Mutations in a minibinder against the HigA antidote protein

The target was a bacterial addiction module antidote protein of the HigA family.

Target sequence: MTDKIMPPVHPGEILKEEFLEPFGITPNKLAVRIGVPSQRIYEILAGKRSISLDTALRLAKFFGTSHTLWLGLQADYEYQLAEDQGLVEHITAQVCPLEAAR

Starting binder sequence: PDYKKMTSEQLMKEVDKELNKLAPNEKMILGGMYQRALKEMKGLPELKKDFLVDFVQDLAQGPENLHKAKRTVHNYKKLAKKIKAQ

A model of the two together, with the target as the first chain:
């Protein structure tokens, strides 16, 4: 593995670049097809809204993939962001594991 | 298998093998992502090999881990673009 590090990627970036663009699907068309307000899609694509379970289920049905794709991408993004911001290190120093608790 | 000892040609055959195990929609989407990433890595043989090793390892973990494979291929594509822009 190289030591080159990419910034955390929001799942909206993957939705835009790897799903919508290659299939020629506009954000409005996606919103209509999965039955959600278009603002939800635009906010996800802009990285301003997380992918909820409701959205993940709708995306999974439409694209024929598992809902765990979107939830996994969202969880990975959030963990990587927390790691980059030092939150993981802070919590690790603050919280004592169960076996070590007195 | 020790993917790190394989040539890029051997790794591409292994990737094709793993992609062929996927359900049709998953194969179409990941296959497209894979081909777009390879296109960006033209002229970057060391990056391409690193990508192929990581991608096939992710694919071999099974269908419950496909989000990792999708993240890997997307990230390497973006990295390839960043390197070429320097």
């Amino acid at each position: 593995m190289t030591d080159k590090i990419m910034p955390p990627v929001h799942p909206g970036e993957i939705l835009k670049e790897e799903f919508l663009e290659p299939f020629g699907i506009t954000p409005n068309k996606l919103a209509v097809r999965i039955g959600v307000p278009s603002q939800r899609i635009y906010e996800i694509l802009a990285g301003k809204r997380s992918i909820s379970l409701d959205t993940a289920l709708r995306l999974a049905k439409f694209f024929g993939t598992s809902h765990t794709l979107w939830l996994g991408l969202q969880a990975d993004y959030e963990y990587q962001l927390a790691e980059d911001q030092g939150l993981v290190e802070h919590i690790t120093a603050q919280v004592c594991p169960l076996e070590a608790a007195r | 298998p020790d993917y790190k000892k394989m040539t890029s040609e051997q790794l591409m055959k292994e990737v094709d093998k793993e992609l062929n195990k996927l359900a049709p929609n998953e194969k179409m989407i990941l296959g497209g992502m894979y081909q777009r990433a390879l296109k960006e890595m033209k002229g970057l043989p060391e990056l391409k090999k690193d990508f192929l090793v990581d991608f096939v390892q992710d694919l071999a973990q099974g269908p419950e881990n496909l989000h990792k494979a999708k993240r890997t291929v997307h990230n390497y594509k973006k990295l390839a673009k960043k390197i070429k822009a320097q």

All structures and binding outcomes described here came from prediction, and none was measured.

1. Predicted affinity after E26L and I83M stood far below that of the starting design, which remained the baseline. E26, on binder helix 2, had rested against target T65, while I83, on helix 4, had only grazed target K4. The variant could not be placed reliably on the target. Losing the more substantial contact of E26 may have been the cause, but neither mutation was tested alone.

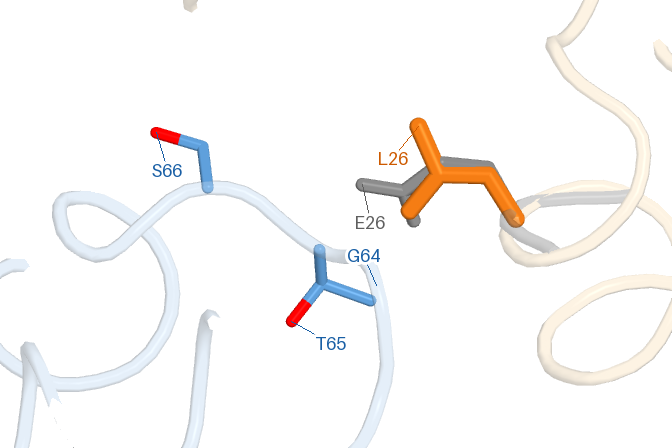
E26L laid onto the earlier pose near target G64, T65 and S66, with the old side chain gray, the new one orange and target residues blue. The close-ups each come from a single predicted structure, whose polar contacts are dashed; a bond that most other predictions lack is treated as absent in the text.

2. I29T brought a predicted loss of affinity. The isoleucine, on helix 2, had packed against target F19 and F23. Threonine still reached both rings, but being smaller and polar it probably suited this hydrophobic patch less well. Elsewhere, binder L79 lost contact with target K4.

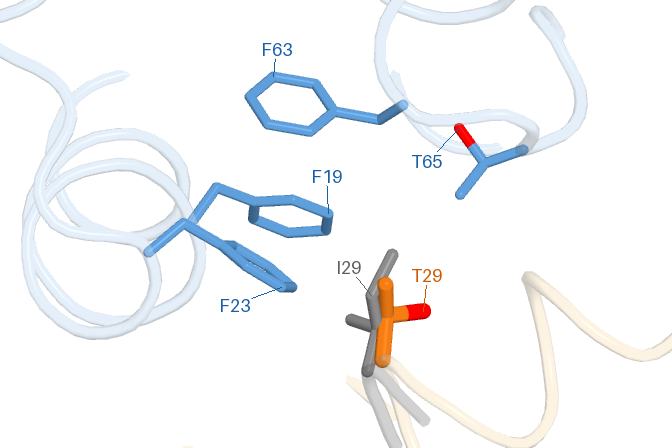
I29T with target F19, F23, F63 and T65.

3. For the A23S variant, modelled binding deteriorated. This position lay in a binder loop, and neither alanine nor serine made a lasting contact with the target, so the contacts did not explain the loss.

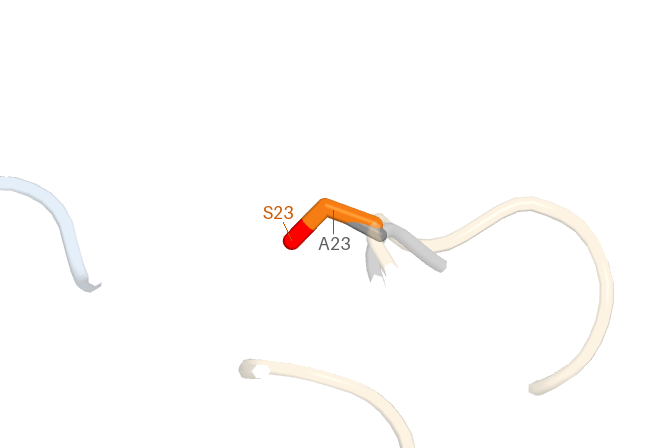
A23S, with no target residue close enough to be drawn.

4. With I29R and L79M, computed affinity fell far below the baseline. Binder I29 had lain against target F19 and F23, and L79, on helix 4, against target K4 and M6. No dependable pose emerged for the variant. A charge among the phenylalanines was plausibly costly, in keeping with the result for threonine, although L79M may have contributed.

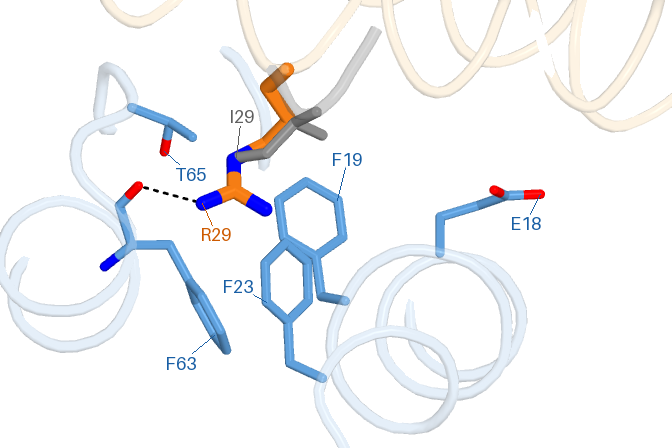
I29R with target E18, F19, F23, F63 and T65.

5. F55L gave a predicted gain of affinity and was carried forward in the new baseline. Neither side chain at this helix 3 position touched the target consistently, but binder H67 gained a hydrogen bond to target D76. The smaller leucine may have acted indirectly, by adjusting how the binder's helices settled together.

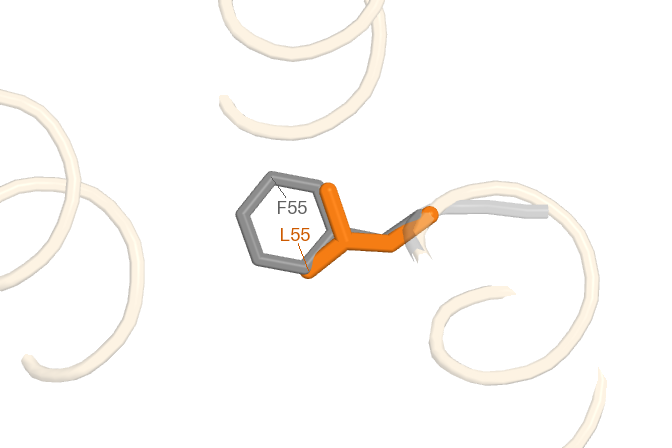
F55L, with no target residue near enough to show.

6. For the variant with N25Q and M33G, both on helix 2, predicted binding deteriorated sharply. The longer glutamine stayed against target G64 but lost the asparagine's hydrogen bond to the backbone of target F63. Glycine scarcely reached target E18, where methionine had packed. Binder H74 also lost its hydrogen bond to E18, while binder K70 gained contact with target F19. Either mutation could have driven the decline.

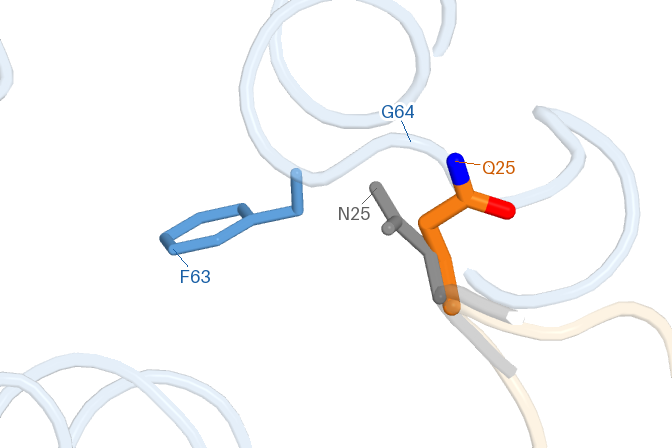
N25Q beside target F63 and G64.

7. Expected affinity after R36W and K77G was far below that of the baseline. R36 on helix 2 and K77 on helix 4 had each formed a salt bridge with target E18, and R36 had also leaned on target P22. The variant had no convincing placement, probably because both positive partners of that glutamate were removed at once.

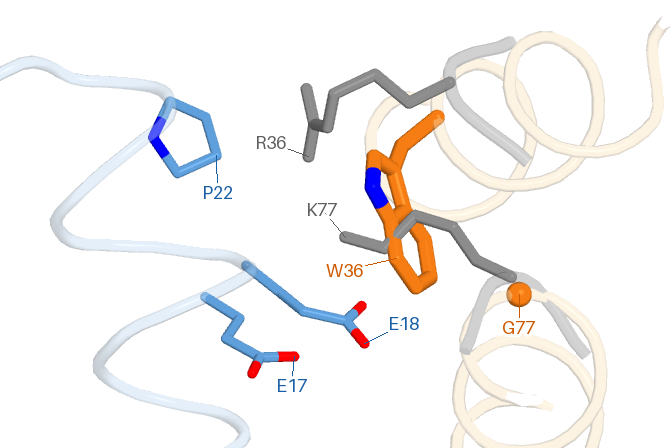
R36W and K77G with target E17, E18 and P22.

8. For N25D, the predicted outcome was a large loss of affinity. The asparagine had bonded to the backbone of target F63 and touched G64, whereas the aspartate variant found no reliable pose. The two side chains are nearly the same shape, but aspartate is charged and lacks the amide hydrogen bond donor, which suggested that the site needed a neutral donor.

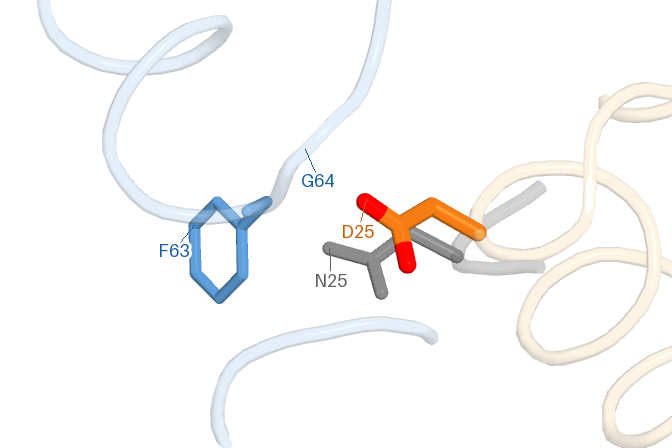
N25D beside target F63 and G64.

9. With R36L and I83W, modelled binding weakened greatly. Leucine could not reproduce the salt bridge from binder R36 to target E18, and the variant's position on the target was uncertain. Binder I83 had made no persistent contact in the baseline, so the arginine seemed the likelier cause, though harm from the bulky tryptophan was not excluded.

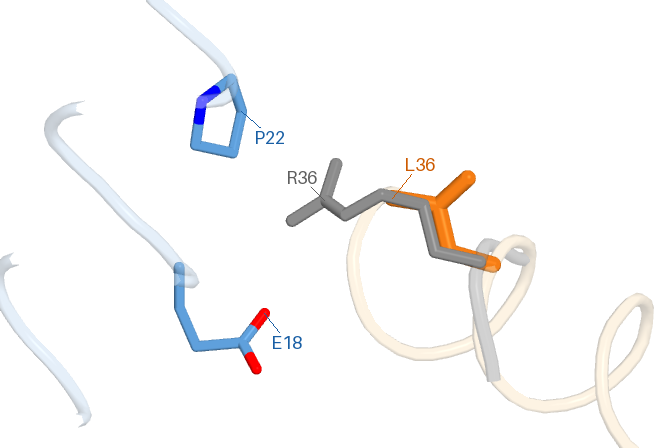
R36L with target E18 and P22.

10. Predicted affinity after N25E and E26Q stood below the baseline. The binder shifted, and E25 traded the asparagine's contacts with target F63 and G64 for hydrogen bonds to S66 and packing against S66 and L69. Binder E26 had touched target T65 and bonded to the S66 backbone, whereas Q26 only brushed L69. Binder M33 gained contacts with target I14 and E18, and binder H67 exchanged packing on target L69 for D76. Binder M28 and I29 both left target F23, a loss the new contacts apparently did not repay.

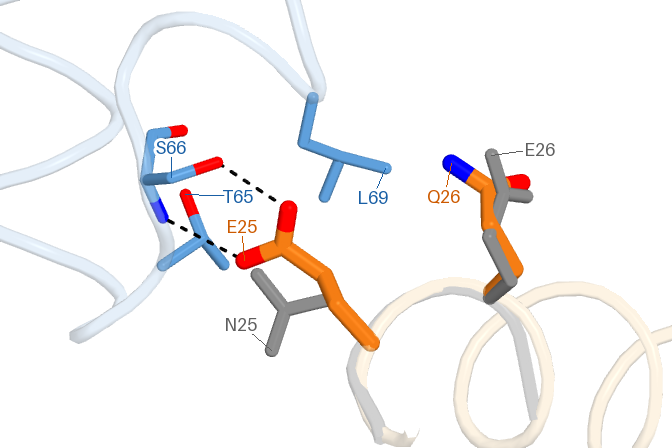
N25E and E26Q near target T65, S66 and L69, with the old binder laid onto the new pose.

11. K77E and L79F produced a large computed loss of affinity. The salt bridge from binder K77 to target E18 gave way to two negative charges close together, and position 79 moved its packing from target M6 to K4. Repulsion was the more obvious explanation, but this round did not separate the two effects.

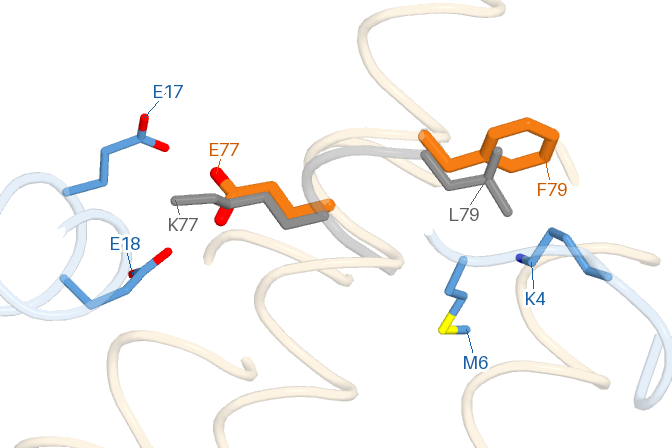
L79F and K77E with target K4, M6, E17 and E18.

12. For the E26H and N75I variant, binding was predicted to worsen. Histidine kept the contact with target T65 but lost the hydrogen bond to the S66 backbone. On helix 4, N75 had only skimmed target V9, whereas isoleucine packed against both M6 and V9. Binder K68 also gained a salt bridge with target D76. The added contacts did not explain the decline, though the lost hydrogen bond may have played a part.

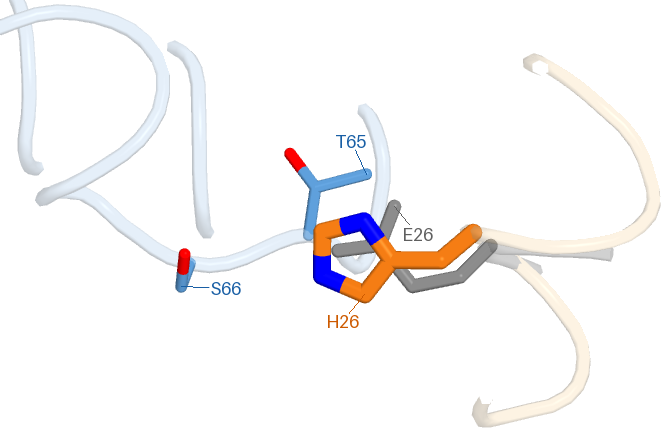
E26H beside target T65 and S66.

13. Modelled affinity after K77L lay far below that of the baseline. Leucine offered no charge to pair with target E18, and no trustworthy pose remained. This single mutation showed that the lysine mattered in its own right, most likely through its salt bridge, consistent with the paired mutations that put glycine or glutamate there.

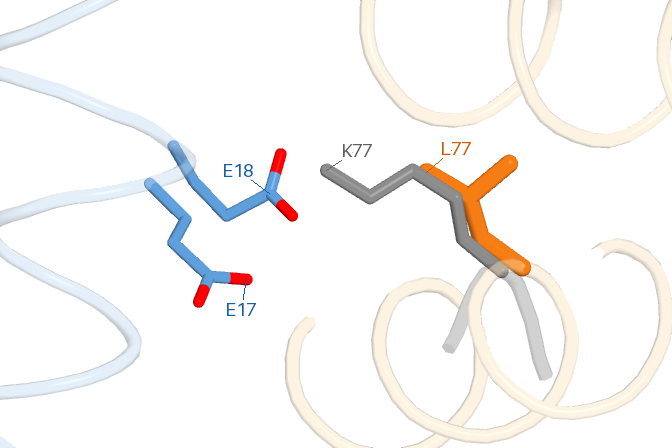
K77L with target E17 and E18.

14. N25S led to a large predicted loss of affinity. Serine still touched target G64, but its hydrogen bond went to the backbone of G64 instead of F63. A neutral donor was thus apparently not enough. Taken with the glutamine, aspartate and glutamate variants, this suggested that both the reach and the amide of asparagine mattered.

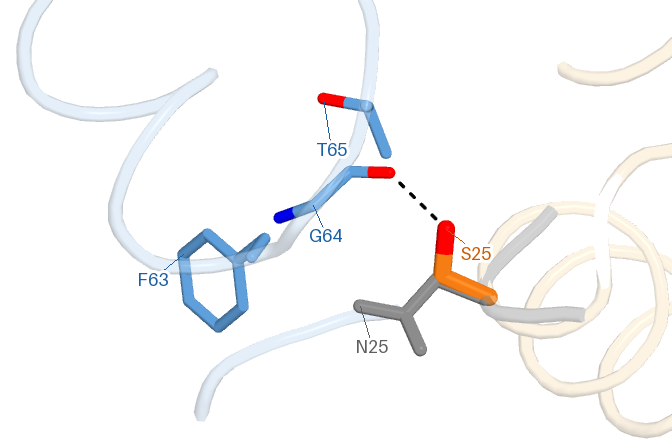
N25S with target F63, G64 and T65.

15. For the R36Q variant, computed binding deteriorated severely. Glutamine held no stable contact with the target, giving up both the salt bridge to E18 and the packing against P22. Polarity alone seemed unable to replace the length and positive charge of arginine.

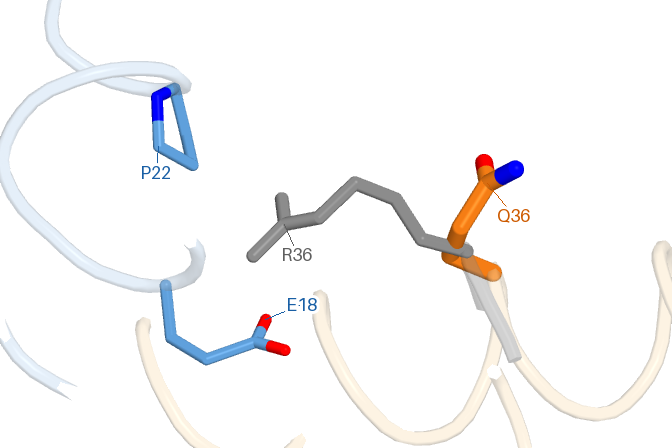
R36Q with target E18 and P22.

16. After R36W and R71K, expected affinity stood far below the baseline. Despite its size, tryptophan kept neither of the arginine's contacts with target E18 and P22. On helix 4, K71 preserved the salt bridge to target D76 but not the packing R71 had made against it. The R36Q result pointed to position 36 as the probable main cause.

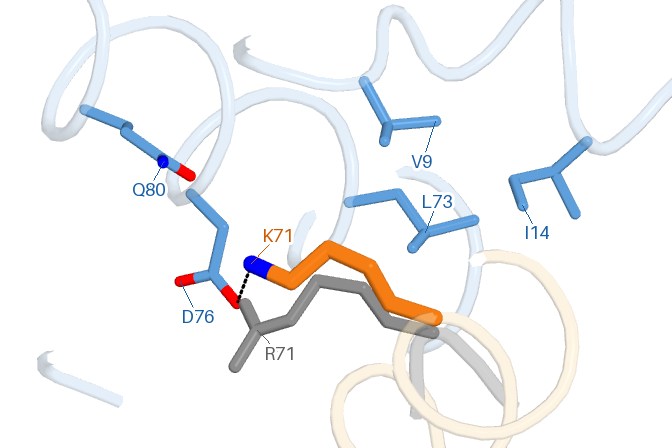
R71K with target V9, I14, L73, D76 and Q80.

17. K70V and R71K gave a large predicted gain of affinity, and both joined F55L in the baseline. On helix 4, K70 had packed against target L69, while valine reached both L69 and I14, plausibly a better match for those hydrophobic side chains. K71 left target D76 to form a salt bridge with D3 and lie against V9. Binder I29 gained contact with target F63, and binder H67 lost its hydrogen bond to D76. Neither mutation could be credited alone, and since K71 had stayed with D76 in round 16, its partner seemed to depend on context.

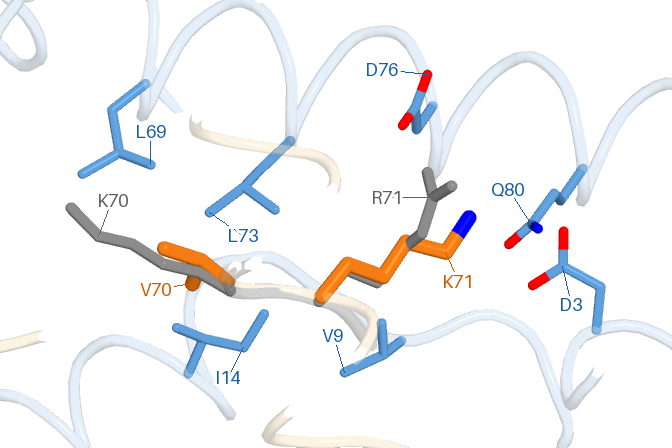
R71K and K70V among target D3, V9, I14, L69, L73, D76 and Q80.

18. For the M28Y and M33H variant, modelled binding declined from the new baseline. On helix 2, tyrosine lay against target F23 as methionine had. Histidine retained the contact with target E18, added a hydrogen bond to its backbone and reached F19. These contacts gave no clear reason for the loss, though flexible methionines may have fitted better than rigid, more polar rings.

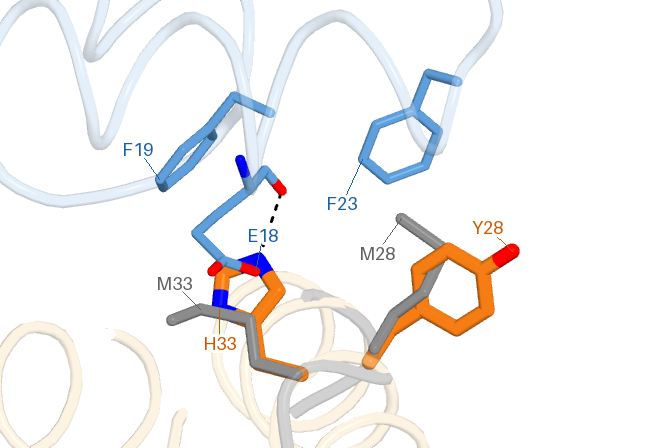
M33H and M28Y with target E18, F19 and F23.

The best design overall came from round 17 and carried F55L, K70V and R71K. It was predicted to bind far better than the starting design, with a confidently modelled interface.

Final binder sequence: PDYKKMTSEQLMKEVDKELNKLAPNEKMILGGMYQRALKEMKGLPELKKDFLVDLVQDLAQGPENLHKAVKTVHNYKKLAKKIKAQ

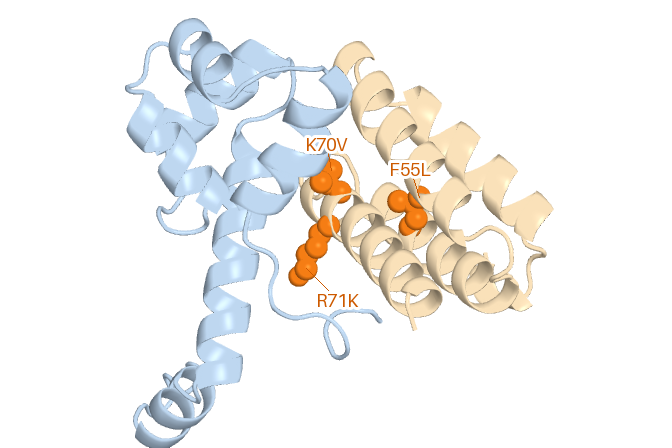
The whole final complex, with the target pale blue, the binder pale orange and the side chains that differ from the start as orange spheres.

The predictions favored an interface carried by binder helices 2 and 4. Single mutations gave the clearest support for asparagine at 25, bonded to the backbone of target F63, for hydrophobic isoleucine at 29, against the target's phenylalanines, and for arginine at 36 and lysine at 77, both paired with target E18. Valine at 70 and lysine at 71 were favored together, facing target I14 and L69, and D3 and V9, respectively. Away from the interface, leucine was preferred to phenylalanine at 55 and alanine to serine at 23.

Evidence for keeping binder E26, M28, M33 and L79 came only from paired mutations. Binder H67 against target L69, G72 and L73, H74 bonded to target E13 and E18, and K78 bridged to target E13 and E17 were never varied. The predictions argued against removing or reversing positive charge beside target E18, putting polar side chains at binder position 29, and replacing N25 even with a close relative. Extra contacts alone did not reliably improve predicted affinity.